A minibinder against a Porphyromonas crevioricanis pyrophosphokinase, swap by swap

A tyrosine on a target helix, beside a patch of nonpolar side chains, marks this site on 2-amino-4-hydroxy-6-hydroxymethyldihydropteridine pyrophosphokinase, a folate synthesis enzyme from Porphyromonas crevioricanis. All structures and binding effects here are computed, and none is measured.

Target sequence: MSTLCLGLGSNIGDRLNFLSQAVGYVREYADGLIEVSSVYRTQPLDFDTPNYFLNAVVLVYTERSLIDWLYFTQKVEREMGRTAKSVNKKYSDRIIDIDLLLYDRQEWHVCSPQALFIPHPEMHKRAFVLYPLAELFPDWVHPSLGYRVVELRDTLDRLSDERPVLIKDFSL

Starting binder: QRIINHLEFNAEMPEEEARQIERMLENGEVESPQEREFVRSLLKHRAEEAGGAFLELLERYFQ

The binder has 63 residues, so higher numbers denote the target, and lower ones the binder unless marked. Initially its second helix sets F38 against the target's I67, L70, V110, P113, Q114 and L116, while H45 and E49 reach the tyrosine, Y71. Each candidate is made from and compared with the running best, at first the starting binder.

R2N+E8L is predicted to weaken binding. Binder R2, in the N-terminal loop, forms salt bridges with the target's D97 and D99, which neutral asparagine cannot replace, while E8 has no lasting contact. The candidate cannot be placed reliably, so blaming the lost charge is an inference.

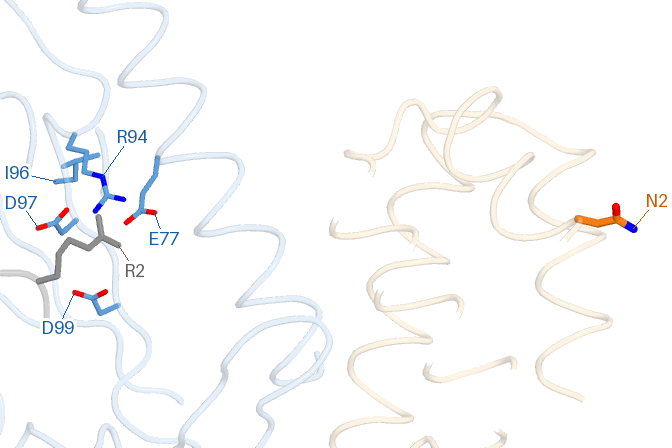
R2N on the earlier pose near target R94, D97 and D99, with the old side chain gray, the new orange and target residues blue. Throughout, dashed lines are the polar contacts of just the one model drawn; some don't hold up in repeat predictions, and the text doesn't count them.

I4V+E29D+F38Y gives a predicted loss. Binder I4 and E29 make little or no contact, whereas F38 fills the nonpolar patch. Burying a tyrosine hydroxyl there may be costly, though the binding geometry is uncertain.

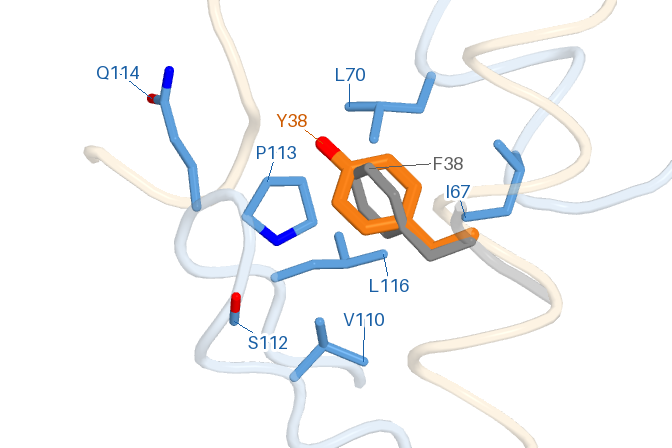
F38Y with target I67, L70, V110, P113 and L116.

H45N+R46L+A50F brings a large predicted gain and becomes the running best. On the second helix, N45 keeps the histidine's hydrogen bond to target D68 and its contact with Y71. L46 now rests against Y71, which the arginine did not, and F50 grazes it. The binder shifts, bringing I4 against target F117 and N5 to L100 and L116. Nonpolar cover for the tyrosine ring plausibly helps, but no swap is isolated.

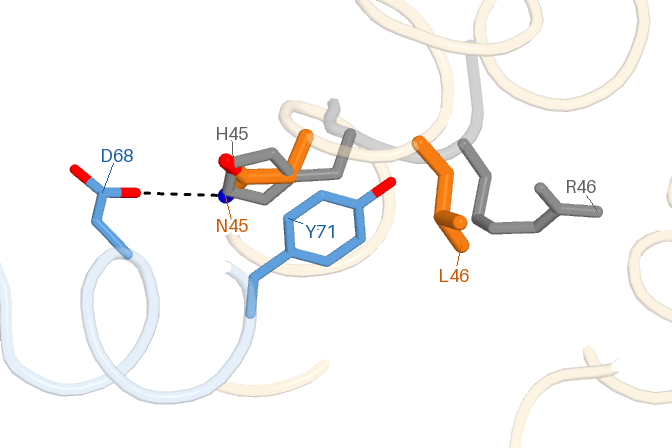
H45N and R46L with target D68 and Y71.

With E35M+L46N, predicted affinity is much lower and no dependable pose emerges. Binder E35 had leaned on target S112, and L46 on Y71. Polar asparagine probably covers that ring poorly, although the methionine may also contribute.

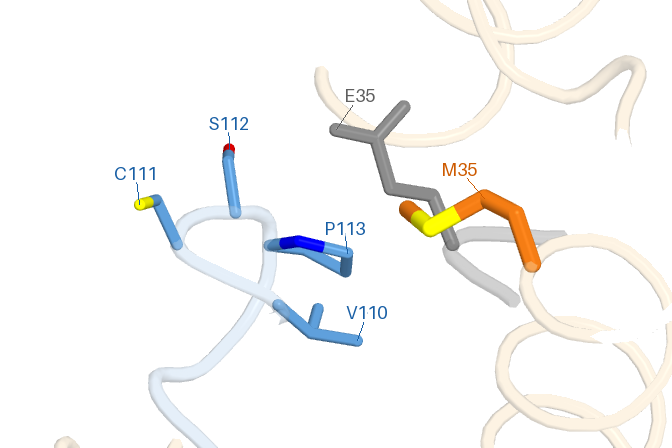
E35M with target V110, C111, S112 and P113.

E8H+Q34R+E49W is predicted to weaken binding greatly. The binder docks differently, with W49 in the patch F38 had occupied. R34 loses the glutamine's contact with target W108 and its hydrogen bonds to the E107 and H109 backbone, and H8 moves from Q114 to E107. The tryptophan may compete for the patch at the expense of the original interface.

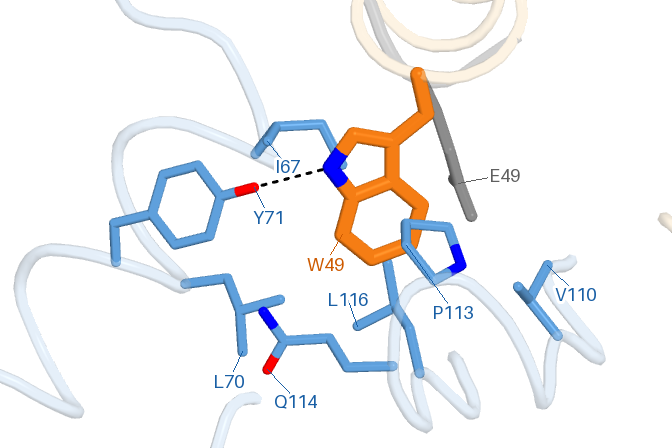
E49W in the new pose with target I67, L70, Y71, V110 and L116.

H6W+S41Y+E49Q produces a large predicted loss. Binder H6 had hydrogen-bonded to target Q74 and E49 to Y71, while S41 sat against I67. Bulky rings at 6 and 41 may crowd the interface, but no trustworthy model shows this.

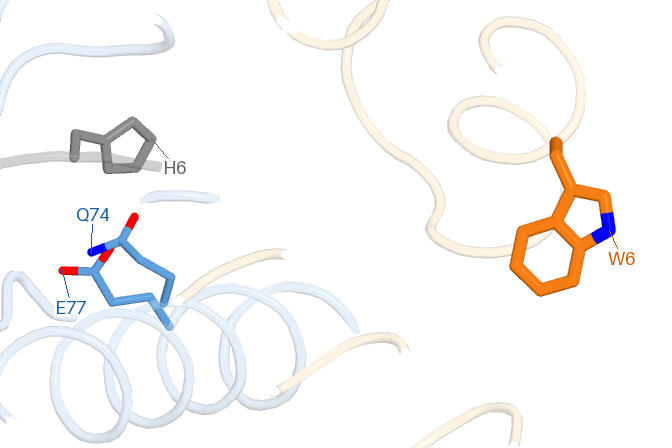
H6W on the earlier pose with target Q74 and E77.

For I3K+Q34V+F38N, predicted affinity falls sharply and the placement is unresolved. Lysine replaces an isoleucine lying against target D97 and D99. Valine lacks the amide with which Q34 bonds to the target backbone, and asparagine is small and polar for F38's nonpolar seat, so either could be responsible.

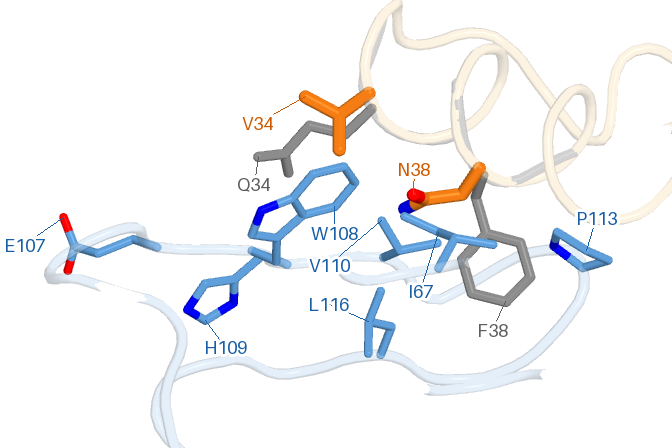
F38N and Q34V on the earlier pose with target I67, W108, H109 and V110.

E8Q+F50R is predicted to weaken binding substantially. Q8 only brushes target Q114, to which E8 made a backbone hydrogen bond, and R50 loses the faint contact with Y71. The contacts of I4 with F117 and of N5 with L100 and L116 also disappear. Since these arrived together with F50, the phenylalanine may help hold the pose indirectly.

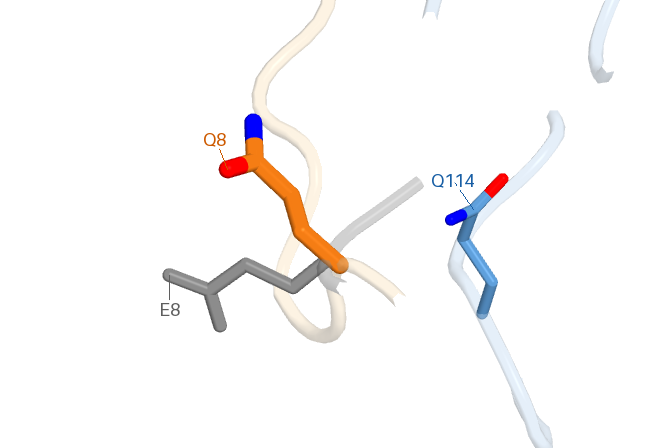
E8Q with target Q114.

S32T+E49D is predicted to strengthen binding, and both swaps enter the running best. Loop position 32 has no persistent contact either way. The shorter D49 keeps the hydrogen bond to target Y71, settles against that residue and adds a salt bridge with K75. This makes aspartate the likelier contributor, though it is not tested alone.

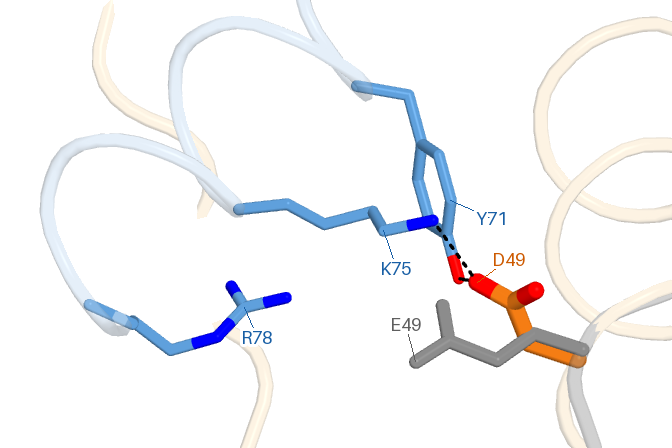
E49D with target Y71, K75 and R78.

M13D+S41A lowers predicted affinity. Binder position 13 stays off the target, and A41 meets I67 as the serine did. Elsewhere F9 gains contact with target R78 and E8 stops leaning on Q114. These small changes do not clearly explain the result.

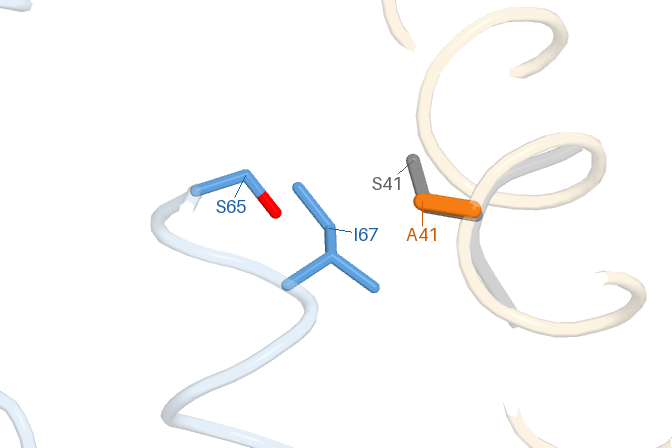
S41A with target S65 and I67.

N5R+E35Y yields a large predicted loss. Binder N5 had hydrogen-bonded to target D99 and to the backbone of L100 and F117, whereas R5 makes only a salt bridge with D97. H6 and L7 lose contacts with Q74. Y35 gains contact with V110 and hydrogen bonds to S112, apparently too little to offset the disturbed loop.

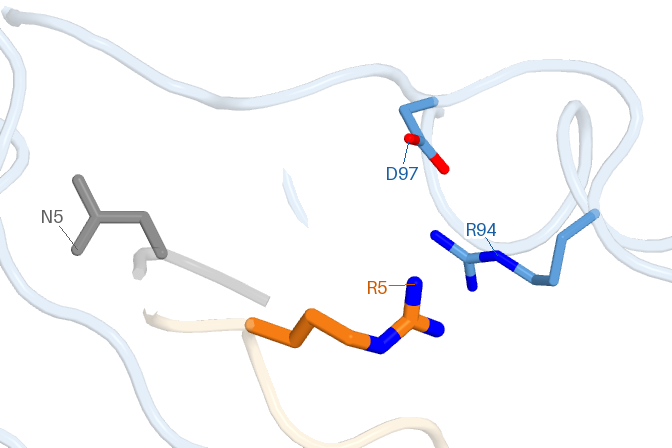
N5R in the new pose with target R94 and D97.

After L7N+D49T, predicted affinity is far lower, with no reliable binding geometry. Both original residues lie against target Y71. Asparagine gives up the leucine's nonpolar surface, and threonine cannot form the salt bridge with K75, so the two losses may compound.

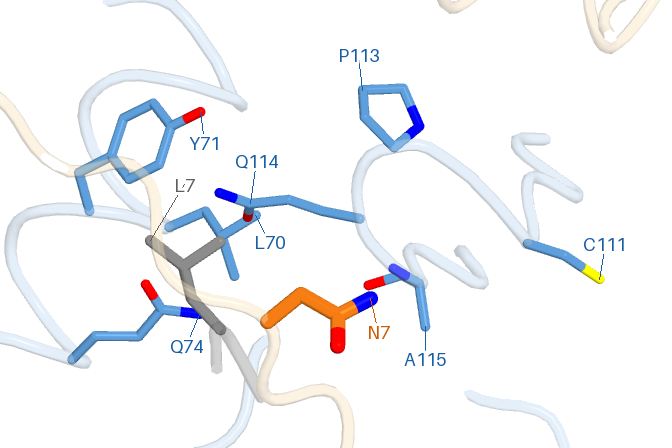
L7N with target L70, Y71, Q74 and Q114.

N5V+L7N is also predicted to weaken binding. V5 loses the asparagine's hydrogen bonds and only skims target A115, while N7 hardly reaches Q74 and Q114. Binder I4 leaves F117 and P121, suggesting that the loop loosens as a whole.

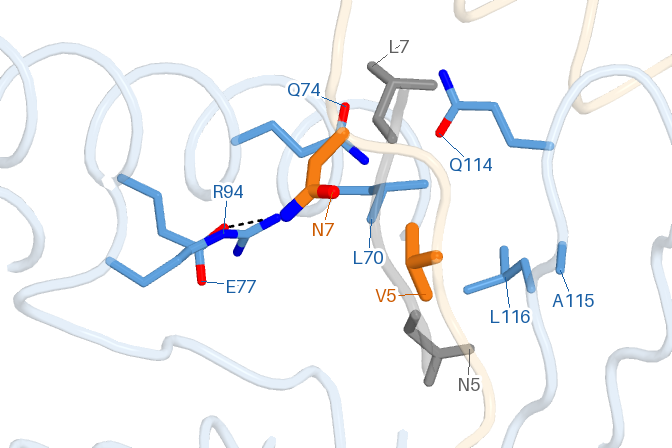
N5V and L7N with target Q74, Q114, A115 and L116.

L7Y+M24L+L46F results in a large predicted loss. L24, on the first helix, still meets target P113, and F46 still meets Y71. Y7 keeps its backbone hydrogen bond to Q74 but turns from Y71 toward L70 and Q114. I4 loses H120 and P121, and N5 its bond to L100, so the larger ring may displace the loop.

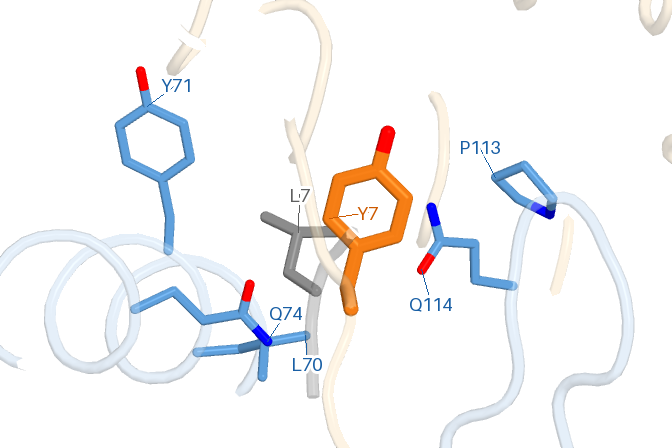
L7Y with target L70, Y71, Q74 and Q114.

Predicted affinity is lower for N5E+N45H. The restored histidine still hydrogen-bonds to target D68 and touches Y71. E5, however, holds no lasting contact, and L7 detaches from Y71 and Q74. A negative charge near target D97 and D99 is the more plausible cause.

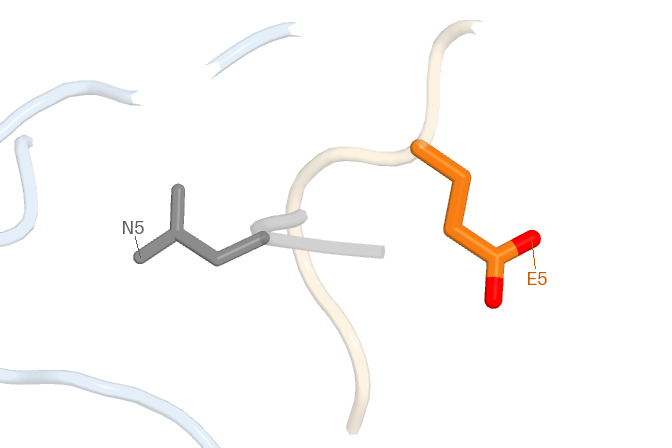
N5E, with the old binder superposed on the new pose.

H6A+V39A+E56R leaves predicted affinity essentially unchanged and is not carried forward. A6 gives up the hydrogen bond to target Q74, A39 still touches P113, and position 56, on the third helix, stays clear of the target. These side chains seem dispensable, unless opposing effects cancel.

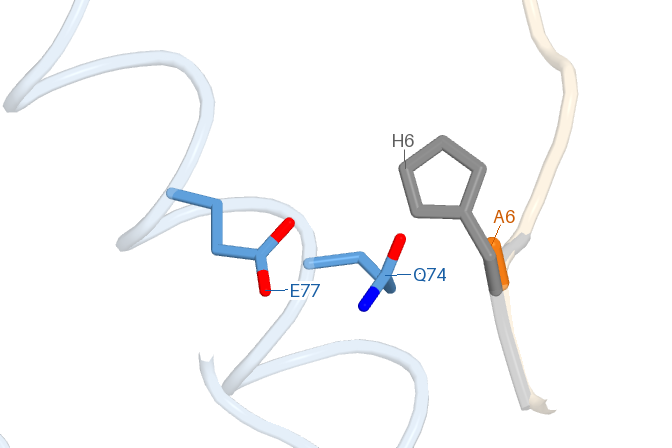
H6A with target Q74 and E77.

E37D+F38M+N45L is predicted to weaken binding severely, and the pose is indeterminate. Shorter aspartate may not reach target W108 as E37 does, methionine lacks F38's flat ring, and leucine cannot make N45's hydrogen bond to D68. Their shares cannot be separated.

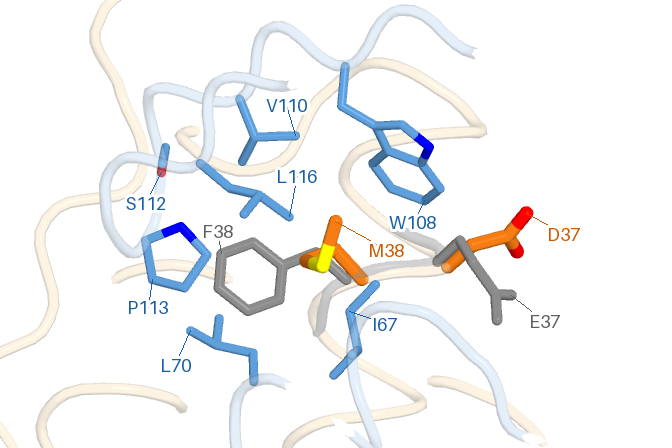
F38M and E37D on the earlier pose with target I67, L70, W108 and V110.

E37F+D49W gives a large predicted loss. Again the binder docks differently, with W49 in the nonpolar patch, still bonded to target Y71 but without the salt bridge to K75. F37 leaves W108 and merely grazes the target's M1, S2 and D104. The recurrence suggests that tryptophan at 49 redirects the binder.

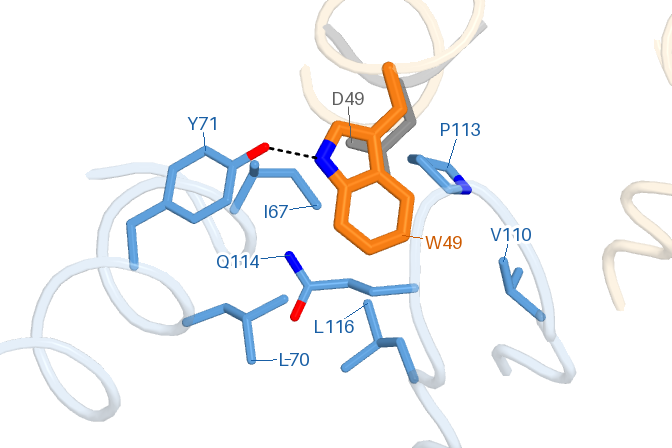
D49W in the new pose with target I67, L70, Y71, V110 and L116.

The best design overall carries S32T+H45N+R46L+E49D+A50F. Its predicted affinity is much higher than the starting binder's, and its interface is modelled with confidence.

Final binder: QRIINHLEFNAEMPEEEARQIERMLENGEVETPQEREFVRSLLKNLAEDFGGAFLELLERYFQ

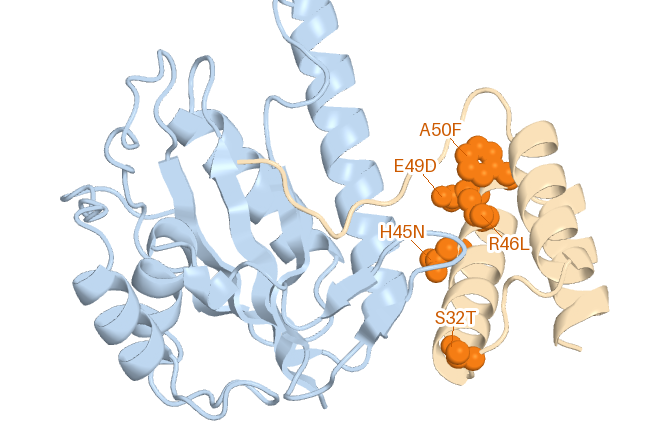
The final complex, with the target pale blue, the binder pale orange and side chains that differ from the start as orange spheres.

Although every candidate combines swaps, the predictions favor a consistent arrangement. Phenylalanine at binder position 38 fills the patch around the target's I67, L70, V110, P113 and L116, and Q34 and E37 hold the neighbouring strand at W108. Target Y71 is best surrounded by leucines at 7 and 46, with phenylalanine nearby at 50, a hydrogen-bonding residue at 45 for D68, and a short acid at 49 for K75. In the N-terminal loop, nonpolar I4 lies against F117, H120 and P121, and the small neutral amide of N5 suits the target backbone at L100 and F117. The predictions disfavor designs that replace F38 or L7, put a charge or valine at 5, make 46 polar, or place tryptophan at 49.